Interviewer: An exposed alanine on the target, a DUF3088 domain-containing protein from Burkholderiales, sits beneath the first two helices of our 78-residue minibinder.

The target is: MSQATLFLLKPGFTDAAQPGKTFFCPSCVYVEGLLGTYPQLLEQLQVVRVDFPRPRAAIIALAGAENQSAPLLVLDAISHSAHVTGEYEGRSLIDGKDAIAAYLAEQYGIDLSH

The starting binder is: DSFADEIEIAIELLRRTGNPDKIREYVIAIIKEILRANEDADAEEAEELIEEIIAILEKFGFSEEEFEEILRAAAESA

Backbone model:
């Protein structure tokens, strides 16, 4: 069945430019906070958590190699929402925490970002 | 194995679309990205990742001839 897919980075990743440290993605943590605050979203979205290094294989499958940034919401069809940021093979893409939060408020009925 | 899990999820997502050509196109694309990322020094790493992909394709019913065609297609543009 068709369902929107939300891609997020797993926390605790490393970066060779900064050895000896682990990181989280701030924008992904923001969206994780939305899932925790509005847990009904977990029943409506397919959430896929991926590792930081590229290639981000699961993202590429639905959004293409040029659209691997996370967080990313990939729709199952074309949407005419003003919050859509891109498109790949018949799917609208919503890239980034602000666009995702706005889209979820518009279409999934969670509260607006203040 | 986090990479193998991610590939498996990707193939499951694509299989649900009902278009098997998308899985072939995707696997070719991902192998090209692996080869590009490892073109200098990491041939062993690339081989390990590609072997994981082949094992997953076998799980989804791809034949050895289909593997070879996919690998050939990925190598032609690399």
């Amino acid at each position: 069945m068709s369902q929107a897919t939300l891609f997020l980075l797993k926390p605790g990743f490393t970066d060779a430019a900064q050895p000896g440290k682990t990181f989280f993605c701030p924008s992904c943590v923001y969206v994780e906070g939305l899932l925790g605050t509005y847990p009904q979203l977990l029943e409506q979205l397919q959430v896929v958590r991926v590792d930081f290094p590229r290639p981000r294989a699961a993202i590429i499958a639905l959004a293409g190699a040029e659209n691997q940034s996370a967080p990313l919401l990939v729709l199952d069809a074309i949407s005419h929402s003003a919050h859509v940021t891109g498109e790949y093979e018949g799917r609208s893409l919503i890239d980034g925490k602000d666009a995702i939060a706005a889209y979820l408020a518009e279409q999934y009925g969670i509260d607006l970002s203040h | 194995d986090s990479f193998a899990d991610e590939i498996e999820i990707a193939i499951e997502l694509l299989r649900r679309t009902g278009n098997p050509d998308k899985i072939r196109e995707y696997v070719i694309a991902i192998i090209k990205e692996i080869l590009r990322a490892n073109e200098d020094a990491d041939a062993e790493e690339a081989e390990e990742l590609i072997e994981e992909i082949i094992a997953i394709l076998e799980k989804f019913g791809f034949s050895e001839e289909e593997f070879e065609e996919i690998l050939r297609a990925a190598a032609e543009s690399a």

Designer: That is the target's Ala57, on a helical patch with Ala58, Ile60, Ala61 and Leu62. All structures and binding changes here are computed, not measured. Each step makes swaps in the reference, the best binder so far, and is compared with it.

Interviewer: What would you expect from L13A?

Designer: Expect weaker binding. Leu13, on the binder's first helix, rests against the target's Leu62, and with alanine the binder has no reliable placement. A methyl group is probably too short to cover that nonpolar surface, so leucine stays.

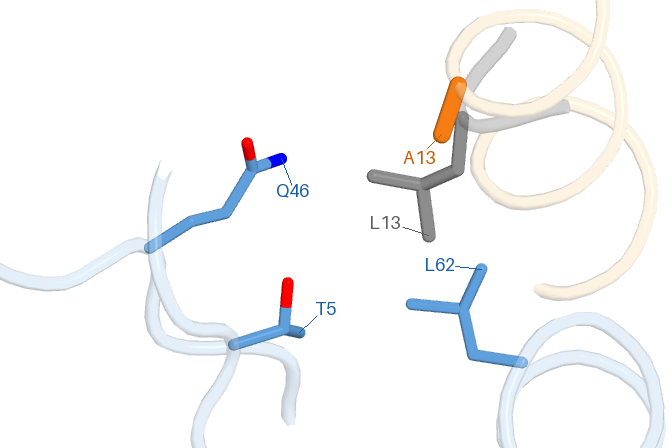
L13A laid onto the earlier pose, with the old side chain gray, the new one orange, and target Thr5, Gln46 and Leu62 blue. In every panel, a dashed line is a polar contact in that particular model; only those that persist from model to model count as bonds in the text.

Interviewer: Before I order T17K, does it hurt binding?

Designer: No, it is predicted to help. Threonine on the first helix only grazes the target's Arg91. Lysine reaches further across the target, forming a salt bridge with Asp76, hydrogen bonding to Thr5 and the Gln3 backbone, and lying against Leu62. A long carbon chain with a positive tip seems to suit this mixed surface. T17K joins the reference.

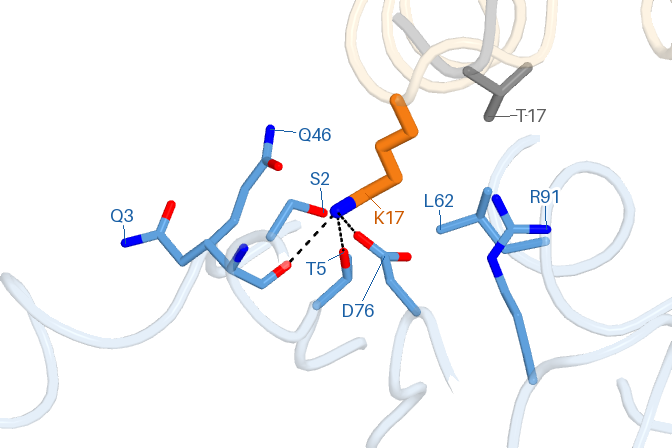
T17K near target Gln3, Thr5, Leu62, Asp76 and Arg91.

Interviewer: After E6N, does binding go down?

Designer: Yes, the prediction goes down. Glu6, on the first helix, touches the target's Val50, Ala57 and Ala58 and hydrogen bonds to both alanines' backbones. Asparagine removes a negative charge near the target's Asp51, but only brushes that residue. The lost contacts apparently outweigh the relief, and the swap is dropped.

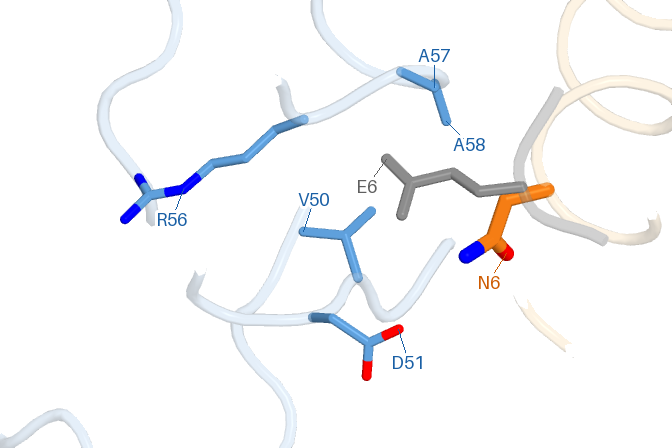
E6N near target Val50, Asp51, Ala57 and Ala58.

Interviewer: Characterise the outcome of Y26F.

Designer: Improved predicted binding, so it is carried forward. This second-helix ring still covers the target's Ala57, Ile60 and Ala61, while giving up its hydrogen bond to the Ala57 backbone. The nonpolar patch may prefer a ring without a hydroxyl, though the binder's Asn19 also gains a hydrogen bond to the target's Arg91.

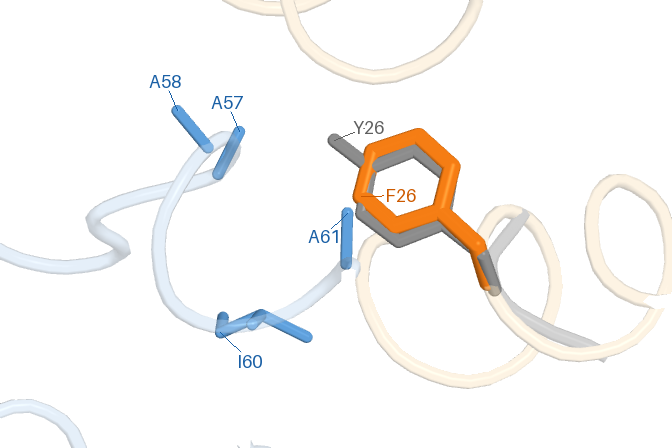
Y26F near target Ala57, Ile60 and Ala61.

Interviewer: Is L13I harmful or helpful?

Designer: Harmful, as modelled, so the reference stands. Leu13 now lies against the target's Phe7 and Val48, whereas isoleucine meets its Leu62. The binder also loses Glu6's packing against target Ala58 and Asn19's bond to target Arg91. Branching nearer the backbone may shift how the helix sits.

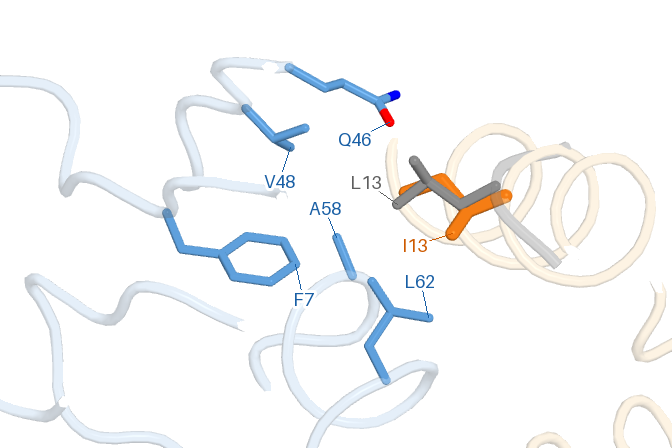
L13I near target Phe7, Val48 and Leu62.

Interviewer: What would you expect from I7F, A10S and K17Q together?

Designer: Expect much weaker binding, so none of these first-helix swaps is kept. Position 7 skims the target's Ala57 either way, and Ser10 turns light contact into hydrogen bonds with the target backbone at Ala57 and Ala58. Gln17 loses lysine's salt bridge and hydrogen bonds, and the binder's Asn19 lets go of target Arg91. Losing lysine is a plausible cause, but this step doesn't isolate it.

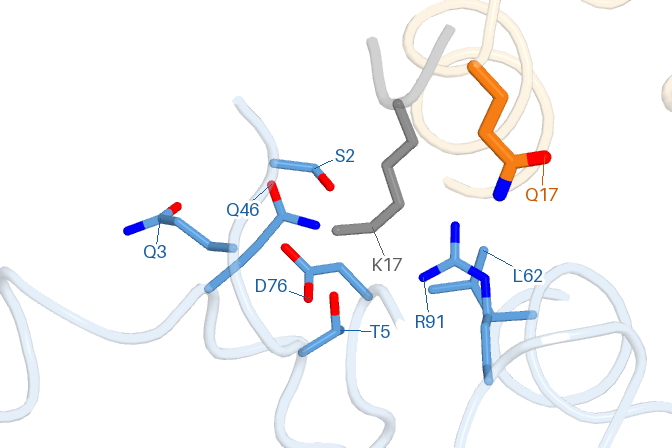
K17Q near target Gln3, Thr5, Leu62, Asp76 and Arg91.

Interviewer: If I order E6N, L13I and N19E together, does binding suffer?

Designer: No, predicted binding improves, and all three enter the reference. Asn6 trades glutamate's contacts for a hydrogen bond to target Asp51, which the binder's Ser2 releases. Ile13 meets target Val48 and Leu62 instead of Phe7 and Val48. In the binder's loop, Glu19 replaces a hydrogen bond to target Arg91 with a salt bridge. The binder's Ala10 also settles against target Ala57, while its Lys22 comes near the like-charged Arg91.

E6N and L13I each fare worse alone, so context seems to matter. N19E has no step of its own and can't take sole credit.

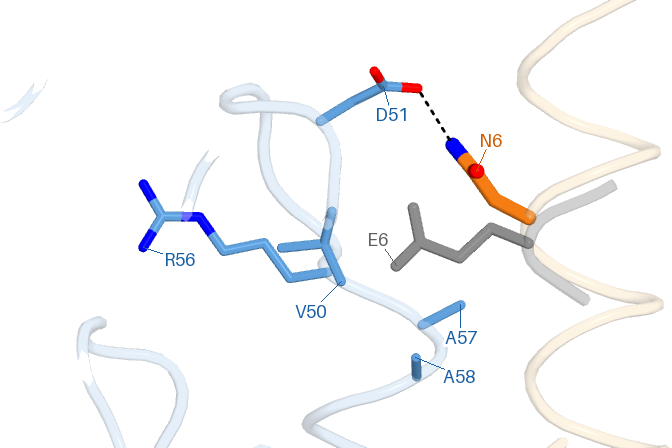
E6N near target Val50, Asp51, Ala57 and Ala58.

Interviewer: After E19A, E25A and F26A, does binding go down?

Designer: No, it stays about level in the prediction, and the reference is unchanged. Ala19 loses the bridge to target Arg91, and Ala26 keeps only target Ala61 of the ring's partners. The binder's Asn6 and Ile30 also lose touch with target Asp51 and Pro55, respectively.

Other changes may compensate. Ala25 removes a negative charge near target Glu89, and the binder's Lys22 no longer crowds Arg91. Its Glu33 gains contact with target Ile60, and its Ile34 with Pro55.

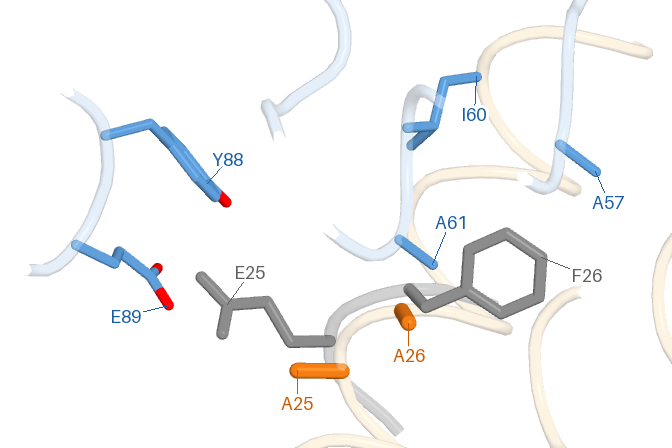
F26A and E25A near target Ala57, Ile60, Ala61, Tyr88 and Glu89.

Interviewer: Characterise the outcome of I30Y.

Designer: Essentially unchanged predicted binding, so isoleucine stays. Either side chain on the second helix covers the target's Pro55 and Ala57. The binder's Glu33 picks up target Ile60, while its Asn6 loses the bond to target Asp51. There seems to be room for a ring, but no net benefit.

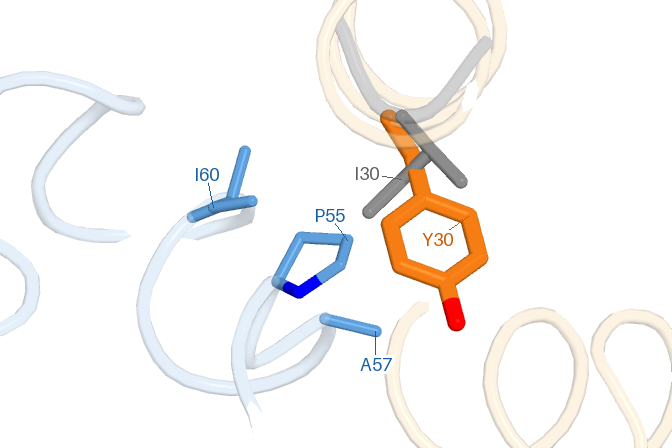
I30Y near target Pro55, Ala57 and Ile60.

Interviewer: Is L49I harmful or helpful?

Designer: Harmful, by prediction, and it is set aside. Neither residue at this third-helix position makes lasting contact with the target, so the contacts don't explain the loss.

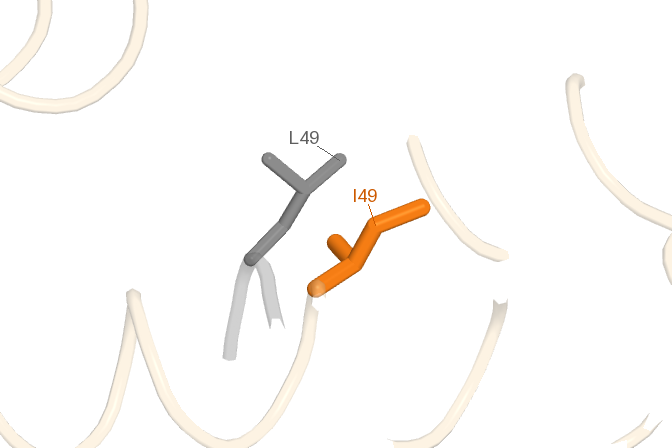
L49I, with no target residue close enough to draw.

Interviewer: What would you expect from E33D?

Designer: Expect far weaker binding. Glu33, on the second helix, leans on the target's Pro55, while aspartate holds no stable contact. The charge is the same and the chain is one carbon shorter, which suggests that reach matters. Aspartate's poorer fit in helices may contribute too. Glutamate stays.

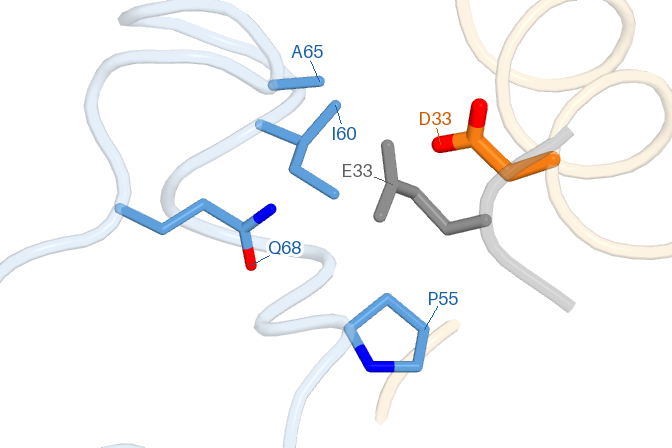
E33D near target Pro55, Ile60, Ala65 and Gln68.

Interviewer: Before A10K, R16I and K17R go on the order sheet together, do they hurt?

Designer: Yes, predicted binding suffers badly, and all are dropped. In the reference's first helix, Ala10 sits against target Ala57, Arg16 grazes target Gln46, and Lys17 holds its network around target Asp76. The variant can't be placed with confidence, so its contacts are unknown. Lysine might crowd position 10, but the blame can't be divided.

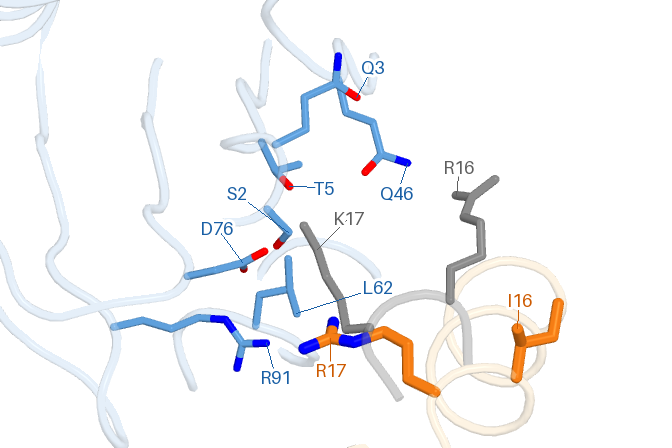
K17R and R16I laid onto the earlier pose, near target Thr5, Gln46, Leu62 and Asp76.

Interviewer: After I31L, does binding go down?

Designer: No, computed binding goes up, making this the reference. Neither side chain at this second-helix position steadily touches the target. Packing within the binder might improve, but the contacts offer no explanation.

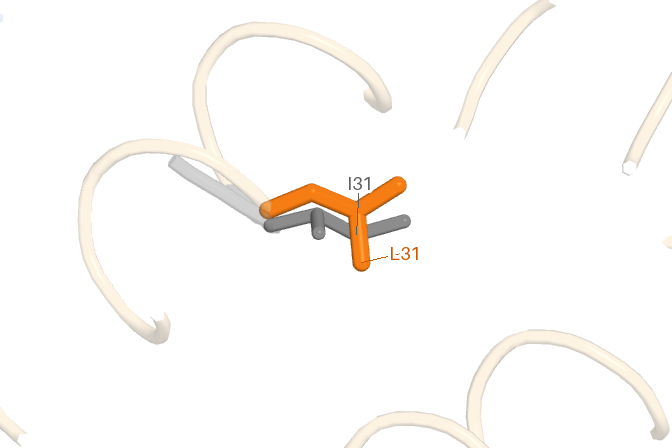
I31L, with no target residue close enough to draw.

Interviewer: Characterise the outcome of A37Q.

Designer: About the same predicted binding, so it isn't kept. Alanine on the second helix has no regular target partner, and glutamine reaches the backbone of the target's Arg54. That hydrogen bond may do little more than replace one with water.

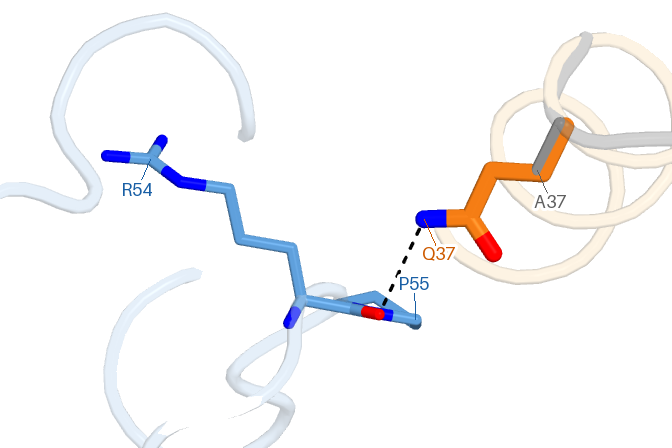
A37Q near target Arg54 and Pro55.

Interviewer: Is K17S harmful or helpful?

Designer: Very harmful, as modelled, so lysine stays. Serine is short and uncharged, presumably unable to replace lysine's links to the target's Gln3, Thr5, Leu62 and Asp76, and no dependable bound arrangement emerges. This single swap isolates the importance of the binder's Lys17.

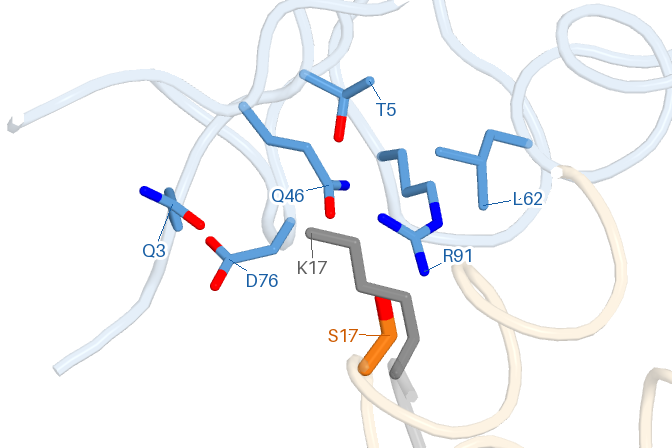
K17S near target Gln3, Thr5, Leu62 and Asp76.

Interviewer: What would you expect from E76K?

Designer: Expect roughly unchanged binding. The binder's position 76, on its fourth helix, has no persistent target contact with either charge, which probably explains the indifference. The reference stands.

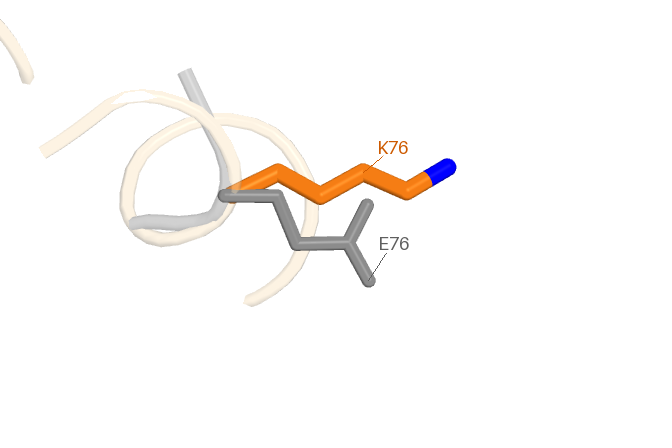
E76K, with no target residue close enough to draw.

Interviewer: If I order I30Y, A46L and E47M together, does binding suffer?

Designer: Yes, it is predicted to weaken, and none is kept. Tyr30 covers target Pro55 and Ala57 as isoleucine does, and the two third-helix positions have no steady target partner before or after. The binder's Glu33 gains target Ile60 and Ala65, and its Ile34 gains Pro55, while its Asn6 loses the bond to target Asp51. I30Y alone is neutral on an earlier reference, so the third-helix swaps are suspects, but the contacts don't settle it.

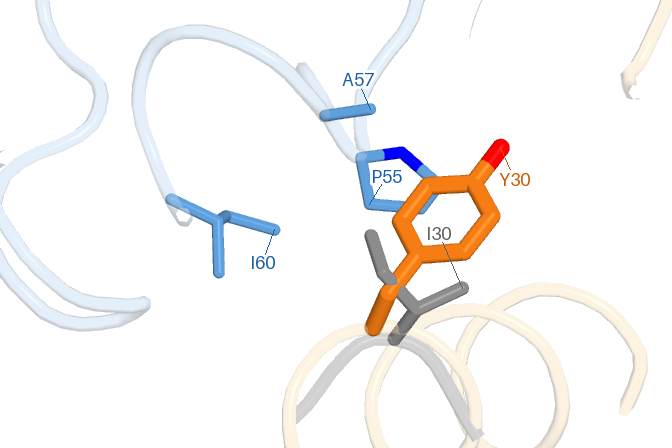
I30Y near target Pro55, Ala57 and Ile60.

Interviewer: Which design comes out best overall?

Designer: The one carrying E6N, L13I, T17K, N19E, Y26F and I31L. Its predicted binding is far better than the starting binder's, and its interface is modelled with confidence.

Its sequence is: DSFADNIEIAIEILRRKGEPDKIREFVIAILKEILRANEDADAEEAEELIEEIIAILEKFGFSEEEFEEILRAAAESA

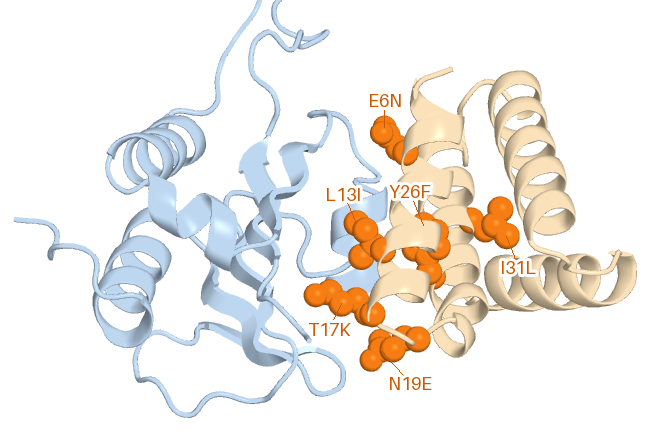
The final complex, with the target pale blue, the binder pale orange, and side chains that differ from the start as orange spheres.

Interviewer: So what does this target want from a binder?

Designer: The predictions most clearly favor lysine at binder position 17, reaching the target's Asp76, Thr5 and Gln3, and glutamate at 33, long enough to meet its Pro55. Between them they favor nonpolar cover for the target's helical patch: a sizeable aliphatic side chain at 13 and phenylalanine over tyrosine at 26, alongside the binder's Ala10, Leu14 and Ile30. Tyrosine alone is tolerated at 30.

The binder's Asn6, facing target Asp51, and Glu19, facing target Arg91, are favored as a package with Ile13. Away from the interface, leucine is preferred to isoleucine at binder positions 31 and 49.

The predictions argue against alanine at 13, serine at 17 and aspartate at 33, and against assuming that an extra hydrogen bond, or a swap judged in another context, will pay off.